The target is the membrane protease YdiL (CAAX protease family) from Pigmentiphaga litoralis: MALLNEGGGPGRPPPISLQAAILMIVAAPVLEELAFRGAVTDLVHALLKRLAMADTSTLTRTNVITSLAFAACHLPYQPIGMAAAVLLPSLLLGKVREVTGSVVPCMVIHAWFNACYLMVMGV

The starting binder is an 83-residue minibinder: MNLMMALIILKFIKEFVDNNDDDDEESKRTKKRIKAALELADKLEEASDKGDVEAIIKAVVDVVVDVADSEADARKKKRRRRN

Structure prediction before any mutation:
């Protein structure tokens, strides 16, 4: 999202196109979940198993580490409060991945979160 | 997170996975997901440059279906090993 509105301008947000909405609501969650719940989660889990540190608690070390990485990737583009706010949805998505064994429901739930965010914040 | 950040993360993960040459079933699925994600990102960039929303939707749906099929196959293999 472009942040080059010269601050304090007329206050009219740019209209979101259909293409941008689909990319944000559908495409980005699919990519992000493939990256994090599809790859990072499994790599972190495999590493923790090799170190004899994997656990099966309600909030696993695998989920926490993956979610912290996800939140950290948001810091360059968002205020720290918003980056911290994505931590909770990320922990939920990690739990969904662990319970179902599938990234597909993670993609669907993530897309729903983004649609809700877009409805609240600017559309 | 934007598409550029997802691409950067995927490239780092792909390089890490390629340097860690494990052949177990979990490593193979991780490589397949990374490849699927990179292919999707390429298709999304091309379709977005053309403003082709139909191609964007098709690329996403194709990847989701491919991932769902791969996961269903993995469940069948796991059940056979338990039997």
């Amino acid at each position: 999202m472009a942040l080059l509105n010269e601050g304090g301008g007329p206050g009219r947000p740019p209209p979101i196109s259909l293409q941008a909405a689909i990319l944000m609501i559908v495409a980005a969650p699919v990519l992000e979940e493939l990256a994090f719940r599809g790859a990072v989660t499994d790599l972190v889990h495999a590493l923790l198993k090799r170190l004899a540190m994997a656990d099966t608690s309600t909030l696993t070390r695998t989920n926490v580490i993956t979610s912290l990485a996800f939140a950290a990737c948001h810091l360059p583009y968002q205020p720290i409060g918003m980056a911290a706010a994505v931590l909770l949805p990320s922990l939920l998505l990690g739990k969904v991945r662990e319970v179902t064994g599938s990234v597909v429901p993670c993609m669907v739930i993530h897309a729903w979160f983004n649609a809700c965010y877009l409805m609240v914040m600017g559309v | 997170m934007n598409l550029m950040m997802a691409l950067i993360i995927l490239k780092f993960i792909k390089e890490f996975v390629d340097n860690n040459d494990d052949d177990d079933e979990e490593s193979k699925r991780t490589k397949k997901r990374i490849k699927a994600a990179l292919e999707l990102a390429d298709k999304l960039e091309e379709a977005s440059d053309k403003g082709d929303v139909e191609a964007i939707i098709k690329a996403v749906v194709d990847v989701v279906v491919d991932v769902a099929d791969s996961e269903a196959d993995a469940r069948k293999k796991k059940r056979r090993r338990r039997n």

The site is a largely nonpolar, helical surface running from target Q19 through L31 and A35 to L43, with the charged D42 and R97 at its edge. Binder helix 1 lies against target L31 to L43 and reaches C73 and Y77. Helix 2 runs from target D42 back to Q19, and helix 3 extends from target Q19 to S102 and V103.

All structures and binding effects here are predicted by computation, and none is an experimental finding. Each mutant is compared with the working design, the best so far, which is initially the starting binder. Swaps always refer to binder residues.

## Mutant 1: position 29

Problem: What does R29→K do in helix 2?

Solution: It is predicted to be harmless, with no benefit either. Lysine, like arginine, puts a positive charge near target R97, so any repulsion probably remains. The working design is unchanged.

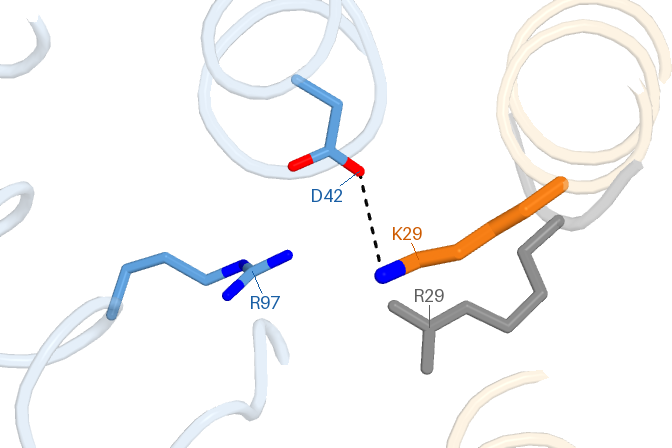
R29→K near target D42 and R97, with the old side chain gray, the new one orange and target residues blue. Only one of the repeated predictions is pictured each time, with dashes for its possible hydrogen bonds; the text goes by what most predictions agree on, which may be fewer bonds.

## Mutant 2: position 68

Problem: Does A68→S in helix 3 matter?

Solution: Predicted binding stays about level, and the swap is not kept. Both small side chains only graze target V104, so the hydroxyl has little to work with. Elsewhere, binder R33 loses its hydrogen bond to the target G38 backbone and binder L40 leaves target V30, without evident cost.

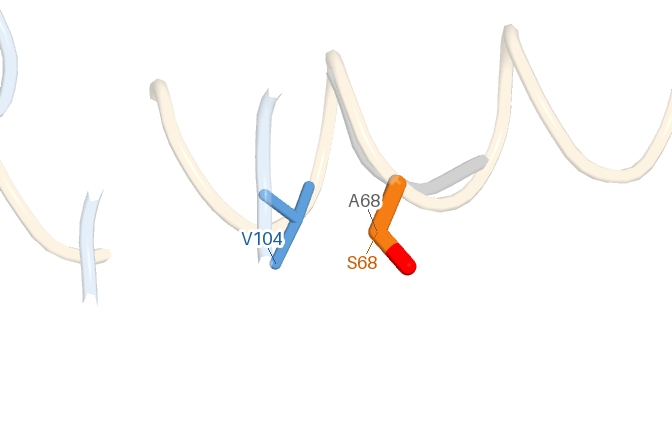
A68→S beside target V104.

## Mutant 3: positions 37 and 71

Problem: How does A37→G + E71→D fare?

Solution: The prediction is essentially a tie, so neither swap is retained. Glycine gives up most of alanine's packing on target L34. The shorter acid keeps a hydrogen bond to target S102 but loses the one to the V103 backbone. New contacts, including binder V67 on target V104, may compensate.

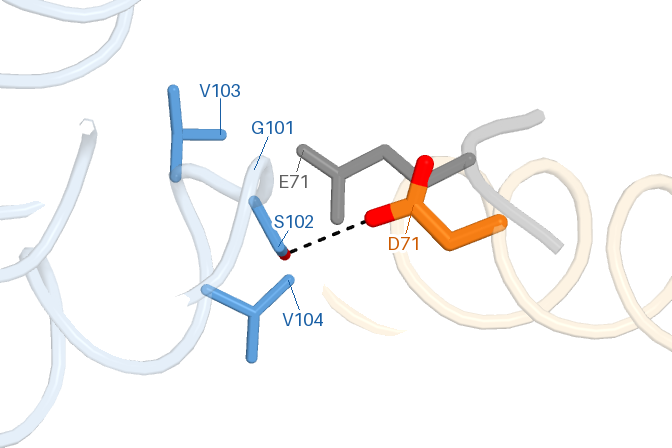
E71→D beside target G101 to V104.

## Mutant 4: positions 1, 44 and 57

Problem: What follows from M1→Y + L44→G + I57→L?

Solution: The mutant is predicted to impair binding severely and is dropped. The original residues rest on target E32, A27 and I22, respectively, but the mutant cannot be placed reliably. Glycine removes a nonpolar side chain and tends to weaken helices, making it a plausible, unproven cause.

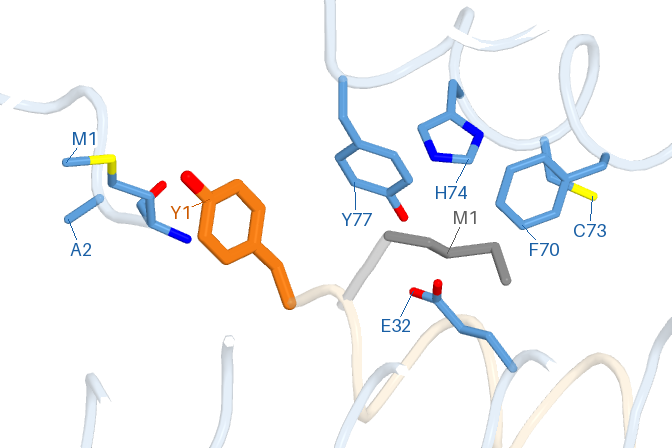
M1→Y, laid onto the earlier design's pose, near target E32, F70, C73, H74 and Y77.

## Mutant 5: positions 37, 44 and 71

Problem: What is the effect of A37→V + L44→A + E71→S?

Solution: It comes out far behind in the prediction and is discarded. Again no trustworthy bound arrangement emerges. The swaps alter residues that meet target L34, A27 and the S102 region. Shrinking binder L44 is common to this mutant and the previous one, which suggests, without isolating it, that its bulk matters.

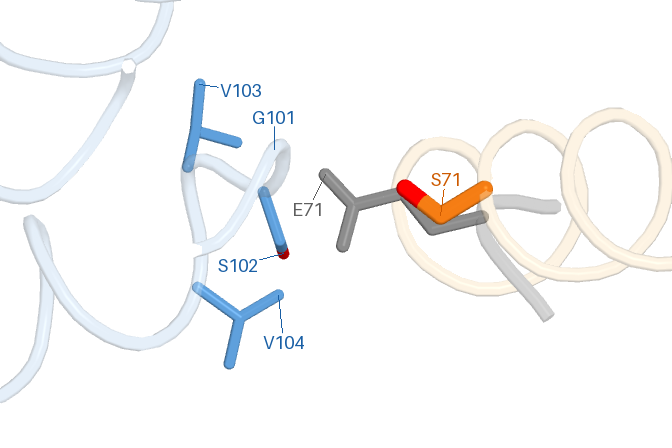
E71→S beside target G101 to V104.

## Mutant 6: positions 33, 44 and 67

Problem: How does the complex respond to R33→H + L44→F + V67→F?

Solution: These swaps are predicted to destabilize it greatly and are rejected. Histidine keeps the hydrogen bond to the target G38 backbone but loses the salt bridge with D42. Binder F44 still meets target A27, and F67 gains packing on target L34 and V103. Binder I56 and V64 lose contacts, however, so the rings may displace helix 3.

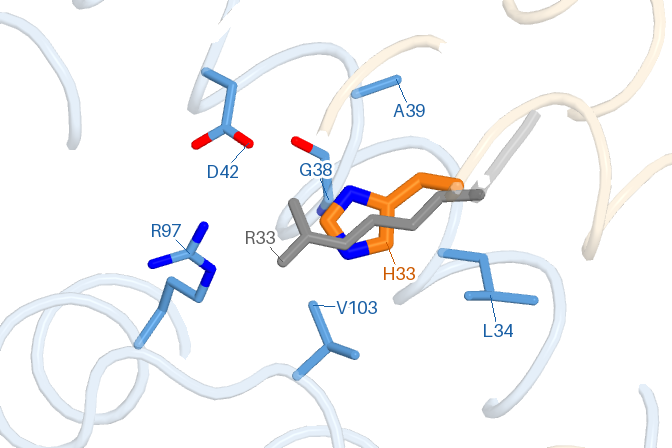
R33→H among target L34, G38, A39, D42, R97 and V103.

## Mutant 7: positions 3 and 17

Problem: What does L3→A + V17→I do to helix 1?

Solution: Little changes in predicted binding, and the working design stands. Alanine hardly reaches target L31, which leucine packed against, while isoleucine preserves the contact with target L43. A large side chain at binder position 3 seems dispensable.

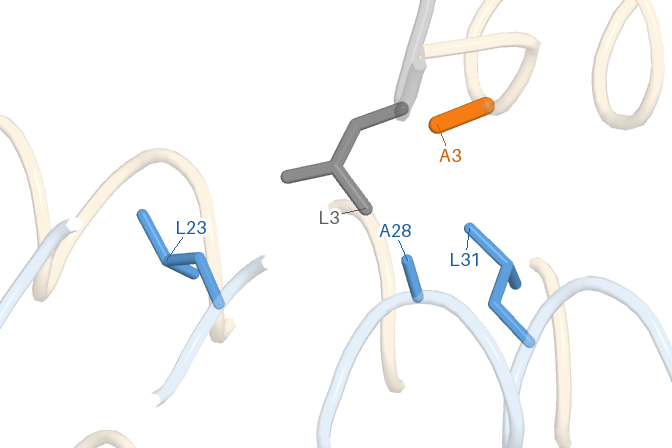
L3→A near target L23, A28 and L31.

## Mutant 8: position 17

Problem: What about V17→I alone?

Solution: It is predicted to be neutral and is not adopted. This time isoleucine has no persistent contact with target L43 or any other target residue, suggesting that this position contributes little.

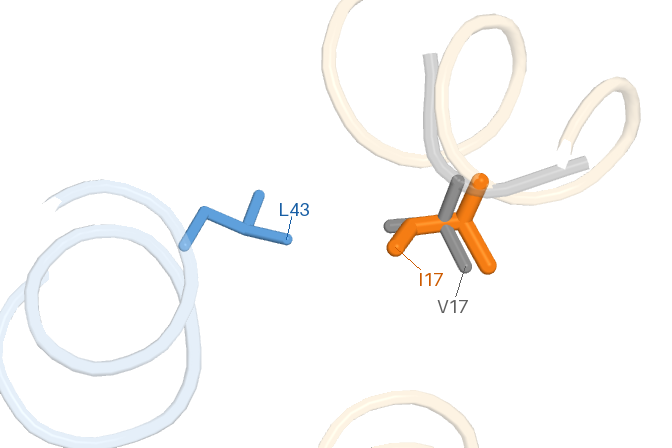
V17→I near target L43.

## Mutant 9: positions 13 and 33

Problem: Does I13→V + R33→T change binding?

Solution: The pair is predicted to improve binding and becomes the working design. Valine keeps target A39 and L43 but lets go of V40. Threonine still packs on target L34 and G38, giving up the G38 hydrogen bond, the D42 salt bridge and the like-charge encounter with R97.

Meanwhile, binder F16 gains target L47, and binder E26 forms a salt bridge with target K49. A compact, neutral residue at 33 may let the helices settle better. Removing the charge is no guarantee, since histidine appeared there in a mutant predicted to be much poorer, and neither swap can be credited separately.

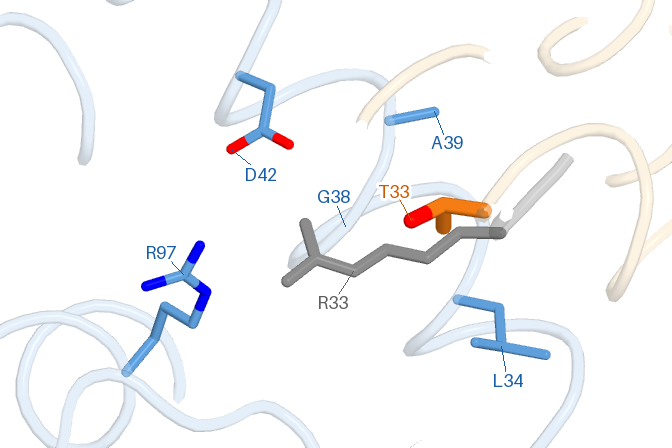
R33→T among target L34, G38, A39, D42 and R97.

## Mutant 10: position 10

Problem: What happens with L10→F in helix 1?

Solution: The swap is expected to hurt, so leucine stays. Phenylalanine adds target L31 to the existing contact with A35, but binder V13 loses target A39. The rigid ring may prop the helix away from the surface, so that a new contact costs a closer fit nearby.

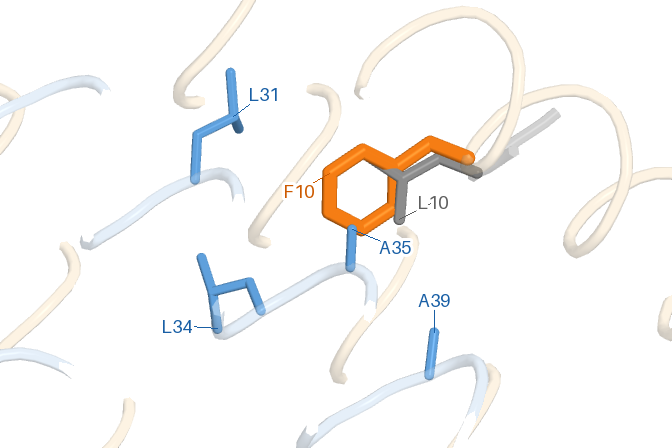
L10→F near target L31, L34, A35 and A39.

## Mutant 11: positions 48, 53 and 57

Problem: How does S48→T + V53→L + I57→P compare?

Solution: It falls behind in the prediction and is set aside. Threonine loses serine's hydrogen bonding with target Q19, and proline scarcely reaches target I22, although leucine adds target L18. Proline may also distort helix 3, because it lacks the backbone NH that a helix uses for hydrogen bonding.

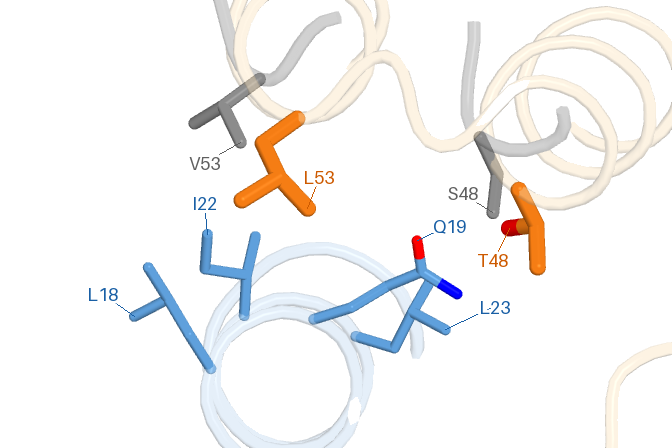
V53→L and S48→T near target L18, Q19, I22 and L23.

## Mutant 12: positions 2 and 57

Problem: What comes of N2→W + I57→Y?

Solution: The combination is predicted to be harmful and is not kept. Tryptophan contacts target Y77, as asparagine already does, while tyrosine loses isoleucine's hold on target I22. That nonpolar spot may prefer an aliphatic partner, though either swap could be responsible.

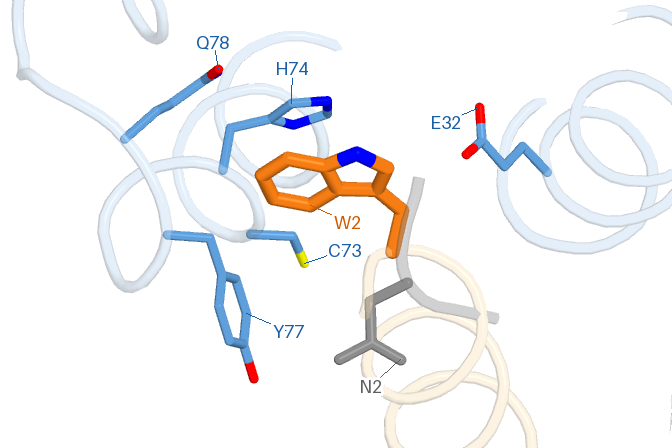
N2→W near target E32, C73, H74, Y77 and Q78.

## Mutant 13: positions 5 and 10

Problem: How does M5→T + L10→F perform?

Solution: It is predicted to impair binding, leaving the working design in place. Threonine keeps target C73 and trades packing on Y77 for a hydrogen bond. Phenylalanine spreads over target L31, L34 and A35. Since L10→F is already unfavorable alone, threonine evidently fails to rescue it, but its own effect is unclear.

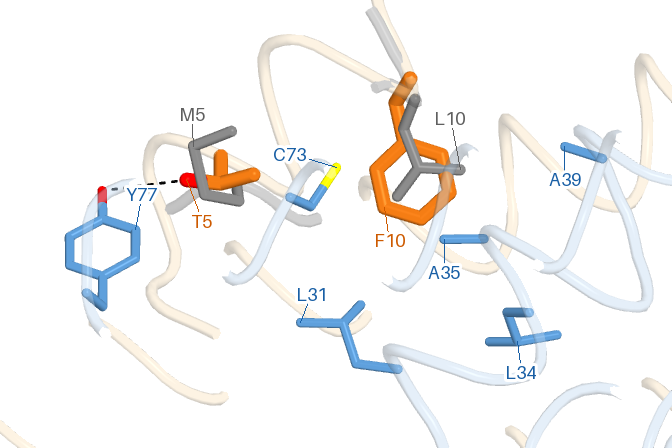
L10→F and M5→T near target L31, L34, A35, A39, C73 and Y77.

## Mutant 14: positions 3 and 9

Problem: Does L3→F + I9→V shift the balance?

Solution: No clear shift is predicted, and neither swap carries forward. Phenylalanine reaches target L23 and A28 as well as L31, while valine keeps target F36 but loses C73. Gain and loss may cancel, or both may be minor.

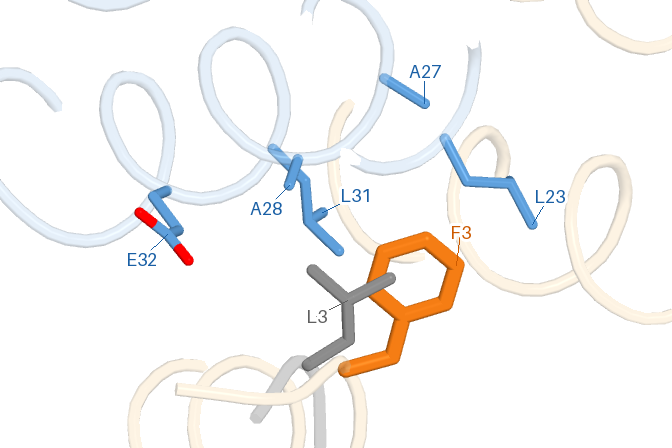
L3→F near target L23, A27, A28, L31 and E32.

## Mutant 15: positions 30, 36 and 57

Problem: What results from T30→L + A36→L + I57→L?

Solution: The trio is expected to help and becomes the working design. Position 30 trades a hydrogen bond to target D42 for packing on A39 and L43, while binder I34 loses target A39. Binder L36 makes no lasting target contact, and L57 meets target I22 as before. Nonpolar packing at 30 is the likeliest explanation, although leucine at 36 could support the binder's own fold.

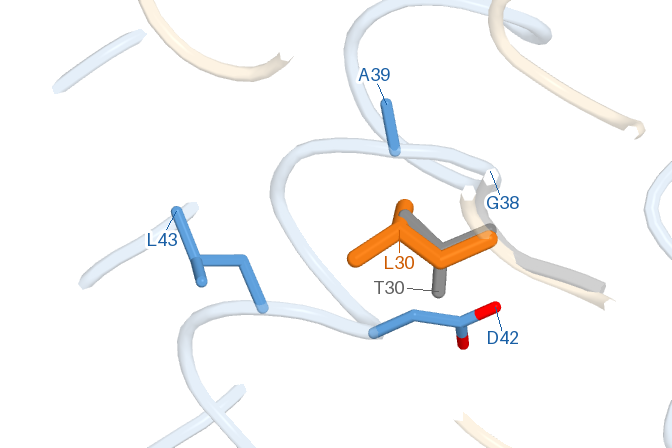
T30→L near target G38, A39, D42 and L43.

## Mutant 16: position 4

Problem: What does M4→P do near the start of helix 1?

Solution: It is predicted to be harmless but offers no gain, so methionine remains. Neither residue engages the target consistently, and proline is usually easier to accommodate in a helix's first turn than in its middle.

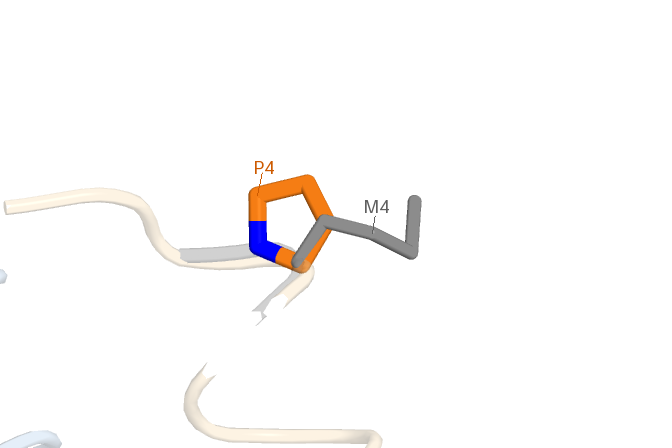
M4→P, with no target residue close enough to be drawn.

## Mutant 17: positions 3, 5 and 71

Problem: How does L3→I + M5→R + E71→R fare?

Solution: The mutant is predicted to destabilize the complex and is dropped. Binder I3 loses target A28, and R5 loses target C73. Binder R71 still touches target S102 but hydrogen-bonds to neither it nor the V103 backbone, probably because arginine cannot replace glutamate as an acceptor. Any of these losses could contribute.

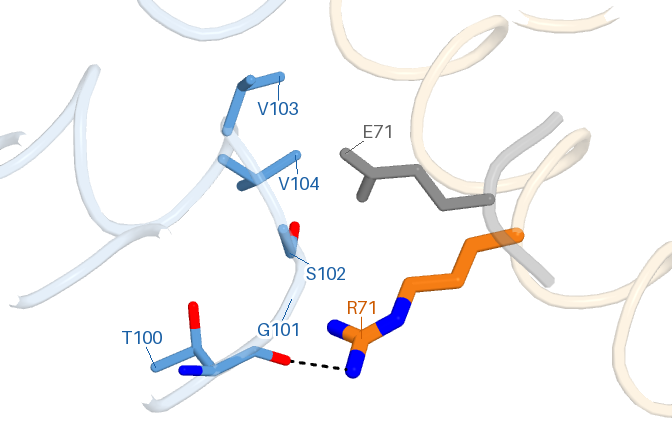
E71→R beside target T100 to V104.

## Mutant 18: position 71

Problem: What does E71→D do by itself?

Solution: It comes out behind in the prediction, so glutamate stays. Aspartate keeps the hydrogen bond to target S102 but appears too short to reach the V103 backbone. New hydrogen bonds elsewhere, to target R50 and G101, do not make up the difference. The same swap was tolerated alongside A37→G in the starting binder, so its cost seems to depend on context.

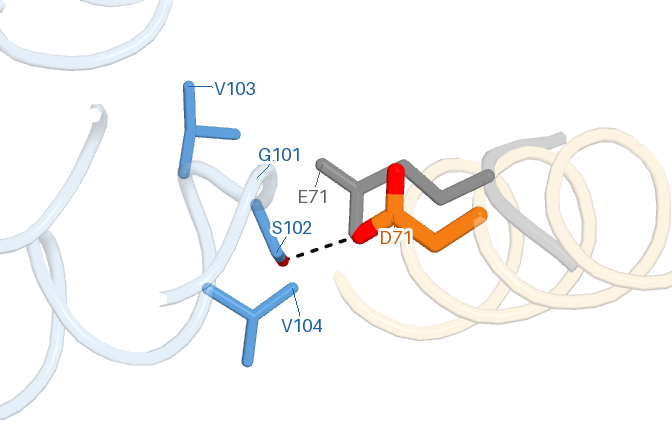
E71→D beside target G101 to V104.

## Mutant 19: position 30

Problem: Does L30→I make a difference?

Solution: It is predicted to improve binding and becomes the working design. Isoleucine keeps target L43 and shifts from A39 to D42. Binder I34 regains target A39 as V13 releases it, and binder V67 gains target M107. The two side chains are isomers, so the benefit probably comes from shape, with branching nearer the backbone fitting this spot better.

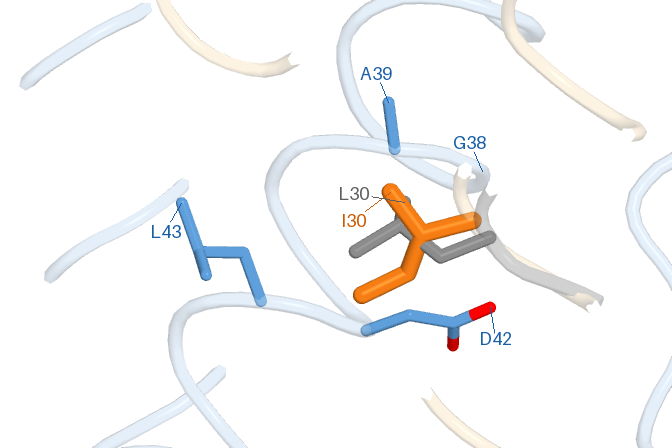
L30→I near target G38, A39, D42 and L43.

## The resulting design

The best design overall is mutant 19, which carries I13→V + T30→I + R33→T + A36→L + I57→L and comes out far ahead of the start in the prediction: MNLMMALIILKFVKEFVDNNDDDDEESKRIKKTIKLALELADKLEEASDKGDVEAILKAVVDVVVDVADSEADARKKKRRRRN

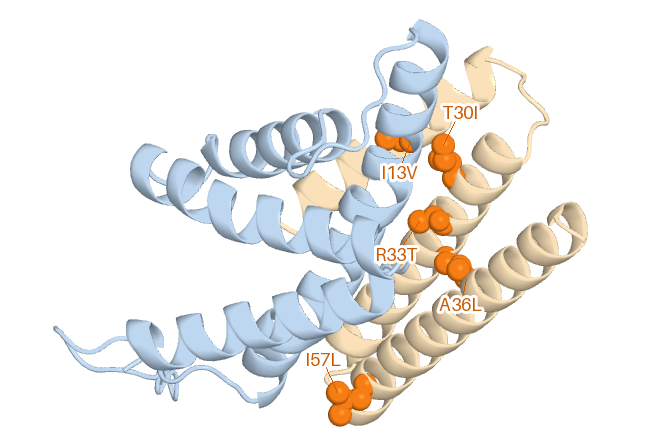
The final complex, with the target pale blue, the binder pale orange and side chains that differ from the start as orange spheres.

## What this target wants

The predictions favor well-fitted aliphatic side chains along the target's nonpolar surface. The clearest cases, each supported by a single swap, are binder I30 against target D42 and L43, and binder L10 against target A35. Compact V13 and neutral T33 are favored as a pair. Binder L44 on target A27 is worth preserving, since every mutant that changes it is predicted to be far worse, though always with other swaps present. Leucine or isoleucine suits binder position 57, beside target I22.

Polar contacts sit at the margins. The predictions favor binder E71, long enough to reach both target S102 and the V103 backbone. The final model also pairs binder S48 with target Q19, binder E26 with target K49, and binder D22 with target R50. Binder positions 3, 4, 17, 29 and 68 tolerate at least some change.

The predictions argue against phenylalanine at binder position 10 and against shortening E71 in the improved design. Less directly, they discourage proline or tyrosine at 57 and arginine at 5 or 71. Throughout, fit appears to matter more than added bulk.